Target, an MTH1187 family thiamine-binding protein: MAIILELKVIPIGTSTTSLSSYIARVVESIARKGYSYILGPMGTVIEINTLDEVSLIVEDVVKCMREQGVDRVLIHVYIDVRFDKDMKPLDKVKSVEEKLKV

Starting nanobody (VHH), numbered sequentially along its chain: EVQLVESGGGLVQPGGSLRLSCAASGRTSSINAMAWFRQAPGQEREFVAGIHWPDGQTLYADSVRGRFTNSRDNSKNTLYLQMNSLRAEDTAVYYCAAVTSPWVNLFNPNPSDFYWGQGTLVTVSS

In silico complex, binder last:
């Protein structure tokens, strides 16, 4: 089972000229927790292992916004679940080959 | 292949400043992110600061936030690290790294996805 989470975080009512700093703190939290991610202009795509992690990630987003003084945040969550694929077995051969290059 | 060359290390007093540079060459069009890591004697290599290359978003370790500024020159494929208010605990070999995979984690890098420079020594001592 492969689970992809797409996360779009929109701070509302901020008076700053740089919204990227708010999003950067979210990305840092995701990265510190060990998740692999793709950062795109429309949001962050995150590889997760279990659906329970969705609630934990959303809680972290809320915490990041509150710590930065954001009073309102809109969070879009899209979840893609594939039952016919296992991310870990499919990536192991490629990862071994890349390690041998080092 | 991507090659990375760091420069700008040296000896500096506490409270001082240094600016590190990392020039990327080779297949630079495949670079998705670049970062600085550091390794003190007897320690594991740790993330310092990074930039996602396409959009310029910067990330920082908590220990350097507010003191270090990561930036880039898109036309030269060069990453900079401005280090201010340096402390003795910032003493380390600083490594430049580049990643070409669209999937990343700058805080816990997959070694097979990263190219590494040779490092530049920064010493903060009176």

All structures and effects described here were predicted, and none rests on a binding measurement.

## Candidate 1: Leu106→Glu

Leu106→Glu, in the binder's CDR3, ranked far worse than the starting design, which remained the incumbent. Leucine had only grazed target Tyr37, and the glutamate variant could not be placed reliably on the target. Losing so marginal a contact hardly explained the result, although a new charge beside the interface may have been costly.

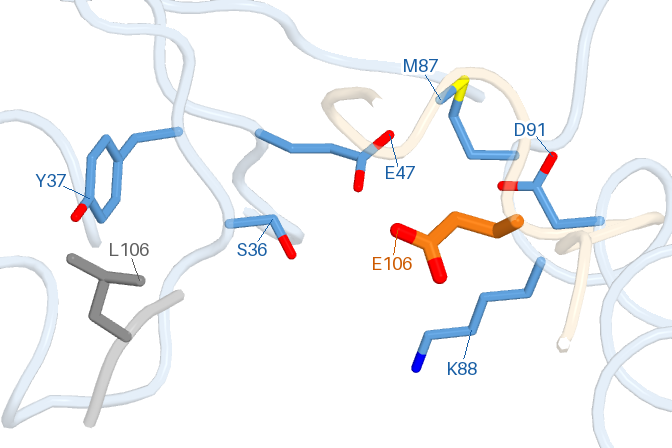
Binder Leu106→Glu laid onto the earlier pose, with the old side chain in gray, the new one in orange and target residues, including Ser36, Tyr37 and Glu47, in blue. Dashes in these pictures mark polar contacts in a single prediction; the text goes by what most predictions agree on, which may be fewer bonds.

## Candidate 2: Phe107→Ser

The CDR3 substitution Phe107→Ser ranked far worse than the incumbent and was discarded. The phenyl ring had rested against Glu28, Ala31 and Arg32 on a target helix, whereas serine yielded no dependable binding arrangement. A small polar side chain probably could not cover the alanine and the aliphatic stems of its charged neighbours.

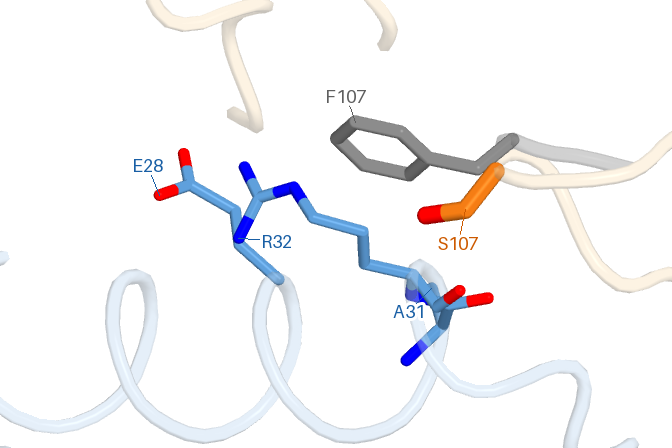
Binder Phe107→Ser laid onto the earlier pose beside target Glu28, Ala31 and Arg32.

## Candidate 3: Gln57→Val

With Gln57→Val in CDR2, the design ranked far better and became the incumbent. Glutamine had contacted Ala24 on the target helix and Leu39 on a target strand; valine kept both and also reached Ser20. A compact hydrophobic side chain plausibly suited this largely nonpolar patch better than a flexible amide with no hydrogen-bond partner on the target.

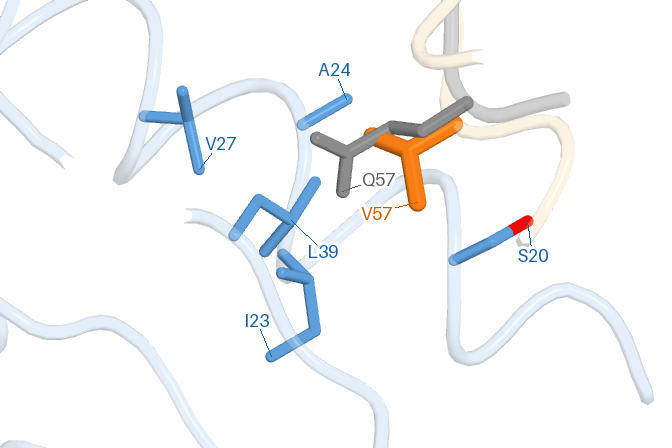
Binder Gln57→Val with target Ser20, Ile23, Ala24, Val27 and Leu39.

## Candidate 4: Phe107→Leu

Phe107→Leu ranked about level with the incumbent, so phenylalanine stayed. Leucine preserved the contacts with target Ala31 and Arg32 but no longer met Glu28. Taken with the serine result, this suggested that the position needed hydrophobic bulk more than an aromatic ring.

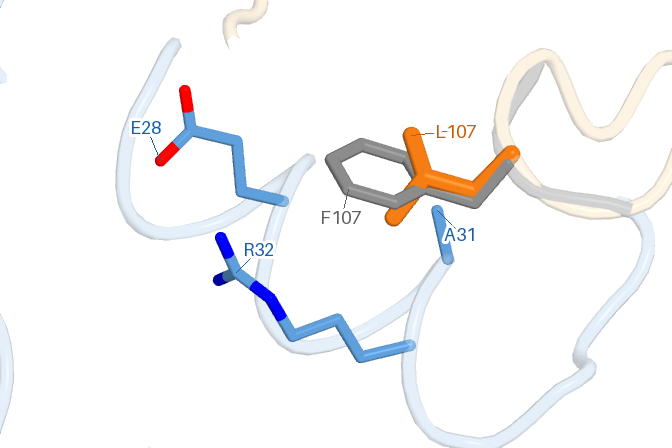
Binder Phe107→Leu with target Glu28, Ala31 and Arg32.

## Candidate 5: Asp55→Thr

The candidate carrying Asp55→Thr in CDR2 ranked better and replaced the incumbent, with Val57 retained. Aspartate had only skimmed target Leu39 and Gly40, whereas threonine settled against Gly40 and Pro41, where the strand gave way to a loop. These residues offered no positive charge to a carboxylate, so a neutral side chain bearing a methyl group was probably easier to accommodate.

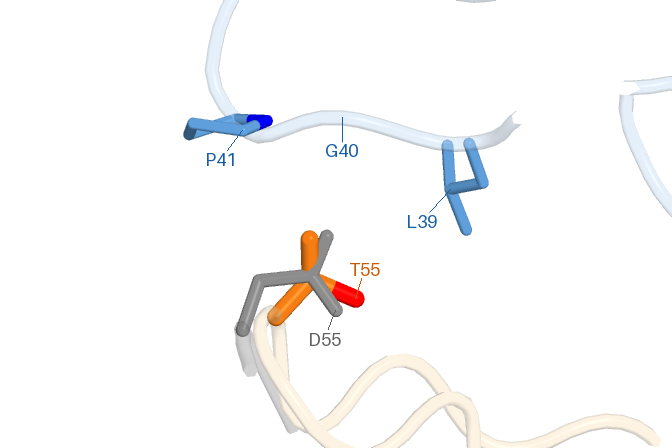
Binder Asp55→Thr with target Leu39, Gly40 and Pro41.

## Candidate 6: Leu59→His

Leu59→His, in CDR2, ranked far worse and was not kept. Like leucine, histidine lay against Ala24, Val27 and Glu28 on the target helix, and it added a hydrogen bond to Glu28. Elsewhere, binder Trp103 lost target Ile4 and gained Leu90, while binder Asn105 lost its packing against target Tyr35. The new bond apparently did not compensate for placing a polar ring on a nonpolar patch, or for the changes around CDR3.

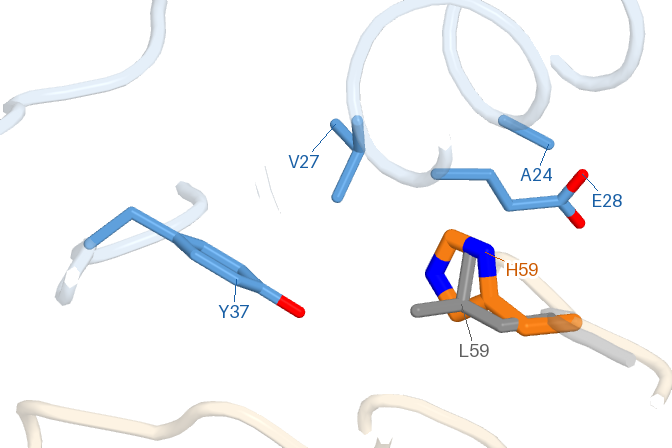
Binder Leu59→His with target Ala24, Val27, Glu28 and Tyr37.

## Candidate 7: Asn105→Val

Introducing Asn105→Val in CDR3 gave a candidate that ranked far worse, and the incumbent stood. Asparagine had nestled against target Ala31 and Tyr35 and hydrogen-bonded to their backbone, where the helix ran into a loop. Valine, whose side chain cannot form such bonds, contacted Ser36 instead. Binder Thr55, Leu59 and Trp103 also lost contact with target Gly40, Ala24 and Ile4, respectively, suggesting that the asparagine helped to seat the wider interface.

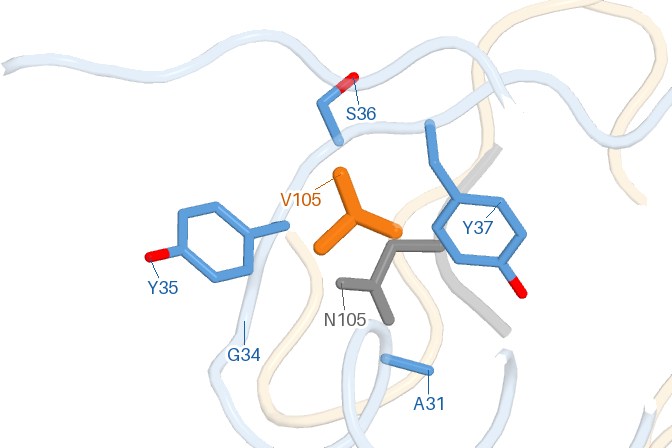
Binder Asn105→Val with target Ala31, Gly34, Tyr35, Ser36 and Tyr37.

## Candidate 8: Asn105→Gln

Asn105→Gln ranked far worse than the incumbent and was dropped. No trustworthy model of the complex emerged, so the fate of the hydrogen bonds to target Ala31 and Tyr35 was unknown. Glutamine carries the same amide one methylene farther out, which suggested that reach mattered as well as chemistry.

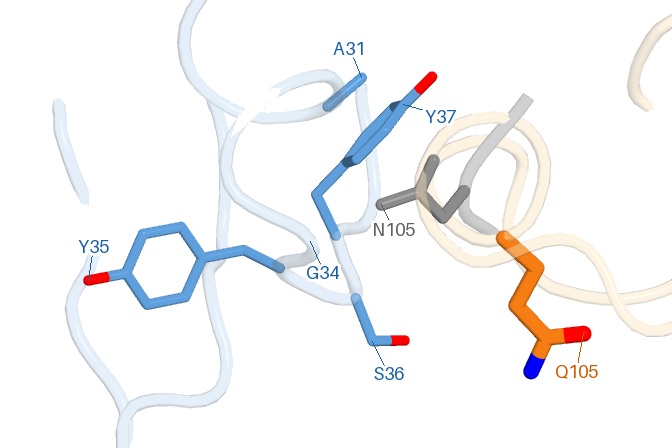
Binder Asn105→Gln laid onto the earlier pose near target Ala31, Gly34 and Tyr35.

## Candidate 9: Leu106→Asp

With Leu106→Asp, the design ranked far worse, and leucine was retained. As with glutamate, the variant's position on the target was uncertain. Because leucine had made only glancing contact with target Tyr37, the acidic replacements may have acted by disturbing the conformation of CDR3.

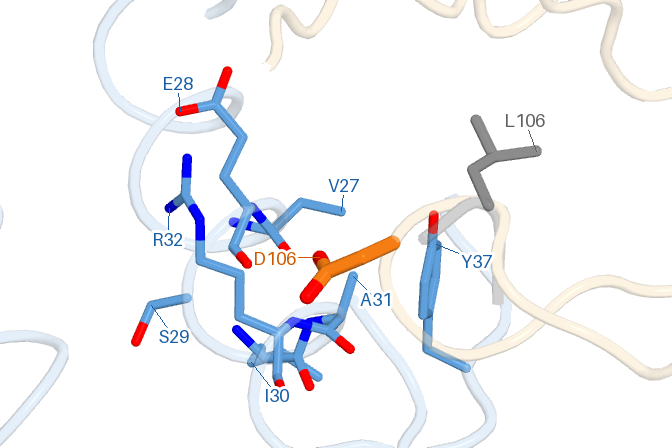
Binder Leu106→Asp laid onto the earlier pose, with target Val27 through Arg32 and Tyr37.

## Candidate 10: Leu106→Phe

The Leu106→Phe candidate ranked far worse and was set aside. Phenylalanine brushed target Tyr37 as lightly as leucine had, but the adjacent binder residue Asn105 lost its packing against target Tyr35. Charge alone therefore could not account for the sensitivity of this position. All three replacements were consistent with leucine's size and shape supporting the loop, although the contacts did not establish this.

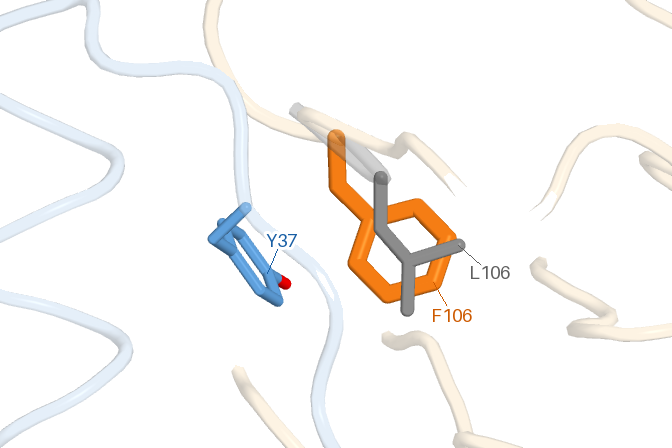
Binder Leu106→Phe with target Tyr37.

## Candidate 11: Leu59→Lys

Leu59→Lys ranked far worse, leaving the incumbent in place. Leucine had covered target Ala24, Val27 and Glu28, while the lysine variant could not be positioned with confidence. Lysine could in principle pair with Glu28, but its charge was probably ill suited to the neighbouring alanine and valine.

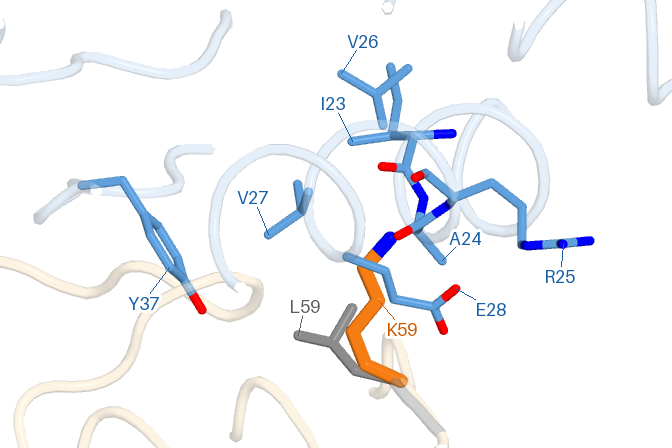
Binder Leu59→Lys laid onto the earlier pose near target Ala24, Arg25, Val27 and Glu28.

## Candidate 12: Pro111→Asn

The CDR3 substitution Pro111→Asn ranked better and joined Thr55 and Val57 in a new incumbent. Neither proline nor asparagine made persistent contact with the target, so the contacts left the gain unexplained. Releasing proline's backbone constraint may have let the loop settle more favorably.

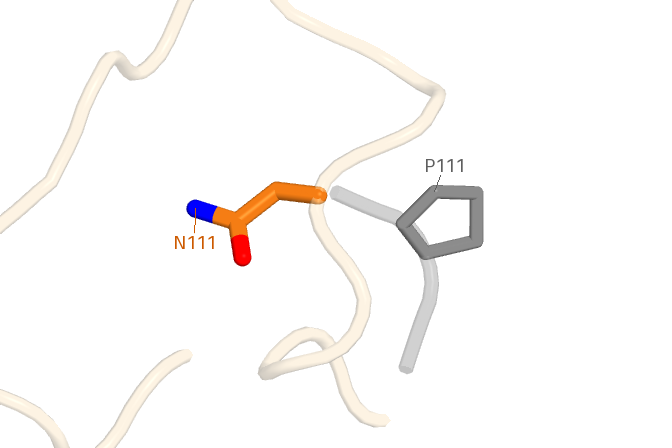
Binder Pro111→Asn, with no target residue close enough to be drawn.

## Candidate 13: Val104→Ile

Val104→Ile, in CDR3, left the ranking essentially unchanged and was not adopted. Both residues leaned against target Tyr37 and formed a backbone-to-backbone hydrogen bond with it. The extra carbon brought no new partner, and binder Pro102 lost a contact with target Ile38 at no evident net cost.

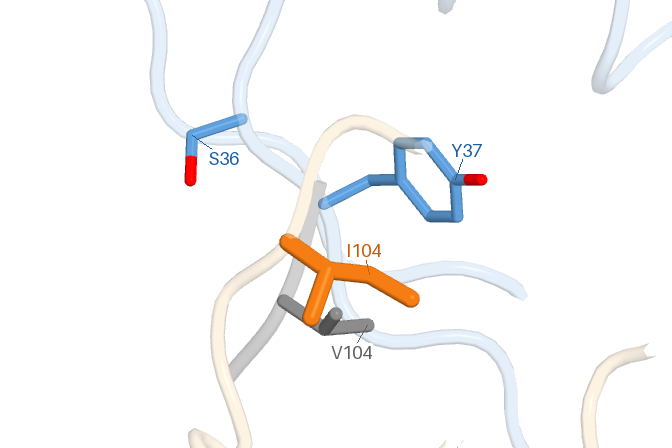
Binder Val104→Ile with target Ser36 and Tyr37.

## Candidate 14: Leu59→His

Repeated on the incumbent that now carried Asn111, Leu59→His again ranked far worse and was discarded. Histidine kept leucine's contacts with target Ala24, Val27 and Glu28, and hydrogen-bonded to both Glu28 and the backbone of Ala24. Nothing was lost elsewhere this time, so the contacts alone did not explain the drop. The cost of stripping water from a polar ring, or a poorer fit, could have accounted for both histidine results.

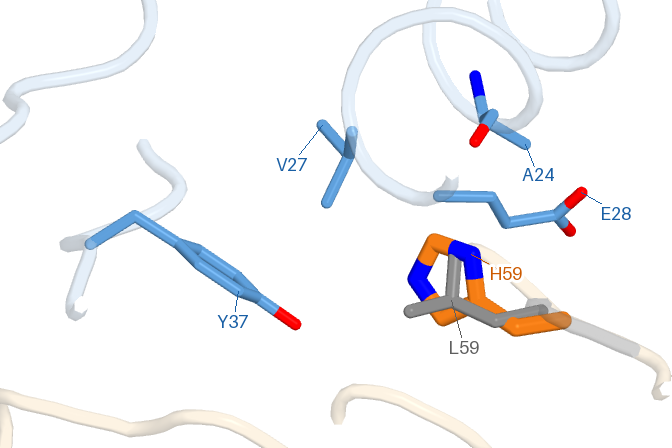
Binder Leu59→His beside target Ala24, Val27, Glu28 and Tyr37.

## Candidate 15: His52→Leu

His52→Leu, in CDR2, ranked far worse than the incumbent, and histidine stayed. Leucine still lay against Tyr37 and Leu39 on the target strand but could not reproduce histidine's hydrogen bond to Tyr37. That bond was the likeliest source of the difference, since hydrophobic contact with the same residues did not suffice.

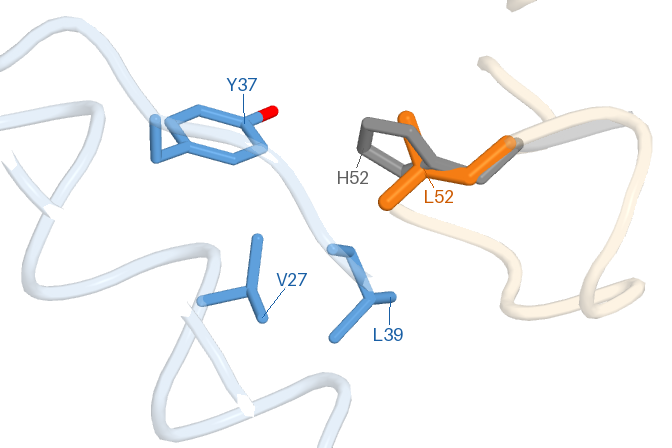
Binder His52→Leu with target Val27, Tyr37 and Leu39.

## Candidate 16: Asn105→Asp

The candidate with Asn105→Asp ranked far worse and was rejected. Aspartate lost the hydrogen bonds to the backbone of target Ala31 and Tyr35, making only slight contact with Gly34 and Tyr35. Binder Pro102 and Phe107 also parted from target Ile38 and Glu28, respectively. Aspartate matches asparagine in size but lacks the amide NH₂ that can donate to backbone carbonyls. Together with valine and glutamine, it pointed to a need for a donor at just this reach.

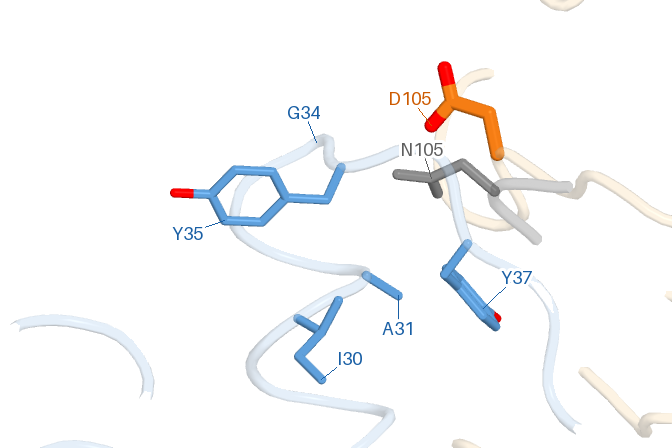
Binder Asn105→Asp with target Ile30, Ala31, Gly34, Tyr35 and Tyr37.

## Candidate 17: Val104→Phe

Val104→Phe ranked on a par with the incumbent, which kept its valine. Phenylalanine maintained both the packing and the main-chain hydrogen bond with target Tyr37, while binder Pro102 lost target Ile38, as it had with isoleucine. Tolerance of such different sizes suggested that this position contributed mainly through its backbone.

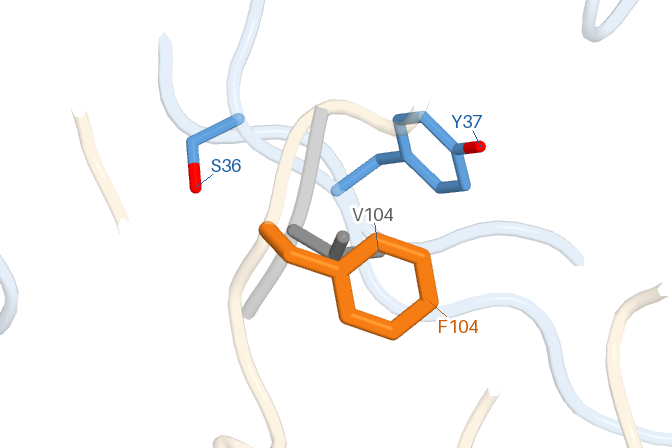
Binder Val104→Phe with target Ser36 and Tyr37, the old binder laid onto the new pose.

## Candidate 18: Leu59→Tyr

With Leu59→Tyr, the candidate ranked far worse and was not carried forward. Its placement was too uncertain to show what became of leucine's contacts with target Ala24, Val27 and Glu28. Tyrosine, like histidine and lysine, differs from leucine in both shape and polarity, and either could have spoiled the fit against the helix.

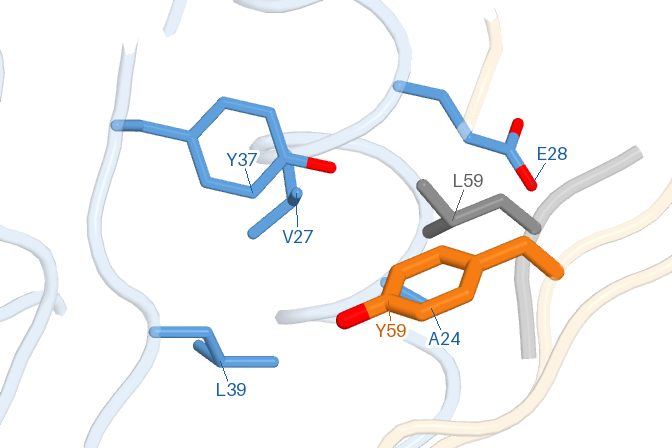
Binder Leu59→Tyr with target Ala24, Val27, Glu28, Tyr37 and Leu39.

## Final design

The best design was candidate 12, which combined Asp55→Thr, Gln57→Val and Pro111→Asn. It ranked far better than the starting nanobody, and its interface was predicted with confidence.

Final sequence: EVQLVESGGGLVQPGGSLRLSCAASGRTSSINAMAWFRQAPGQEREFVAGIHWPTGVTLYADSVRGRFTNSRDNSKNTLYLQMNSLRAEDTAVYYCAAVTSPWVNLFNPNNSDFYWGQGTLVTVSS

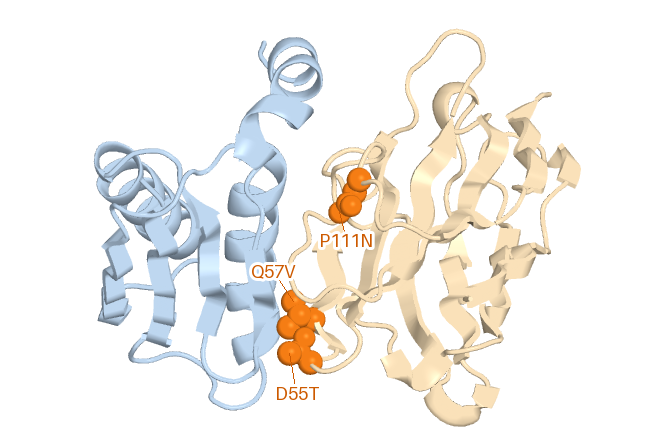
The whole final complex, with the target in pale blue, the binder in pale orange and the side chains that differ from the start as orange spheres.

## What the predictions favored

The predictions favored a binder that covered both the target helix from Ala24 to Arg32 and the strand from Tyr37 to Gly40. In CDR2, this meant His52 hydrogen-bonded to target Tyr37, a neutral Thr55 against Gly40, a compact nonpolar Val57 against Ala24 and Leu39, and an aliphatic Leu59 on the helix. The contacts with target Ser20 and Pro41 seen earlier were absent from the final model.

In CDR3, the preferred features were the short amide of Asn105 bonded to the target backbone, a main-chain hydrogen bond from position 104 with valine, isoleucine or phenylalanine, and hydrophobic bulk at 107. Binder Leu106 and Asn111 were favored despite little or no target contact.

Other binder positions contributed contacts but were never varied, so their requirements remained untested. Trp103 lay against target Ile4, Ser36 to Ile38 and Val45 to Glu47, and Pro102 met Ile38. In the framework, Tyr60 made a backbone hydrogen bond to target Glu28, while Asp62 and Arg65 formed salt bridges with target Arg32 and Glu28, respectively. Arg65 also sat near the like charges of target Arg25 and Arg32.

The predictions disfavored polar, charged or aromatic replacements for binder Leu59, acidic residues or phenylalanine at 106, serine at 107, loss of the hydrogen bond at 52, and every tested departure from asparagine at 105. Overall, they favored preserving the existing hydrogen bonds and meeting the target's nonpolar patches with snug, uncharged side chains.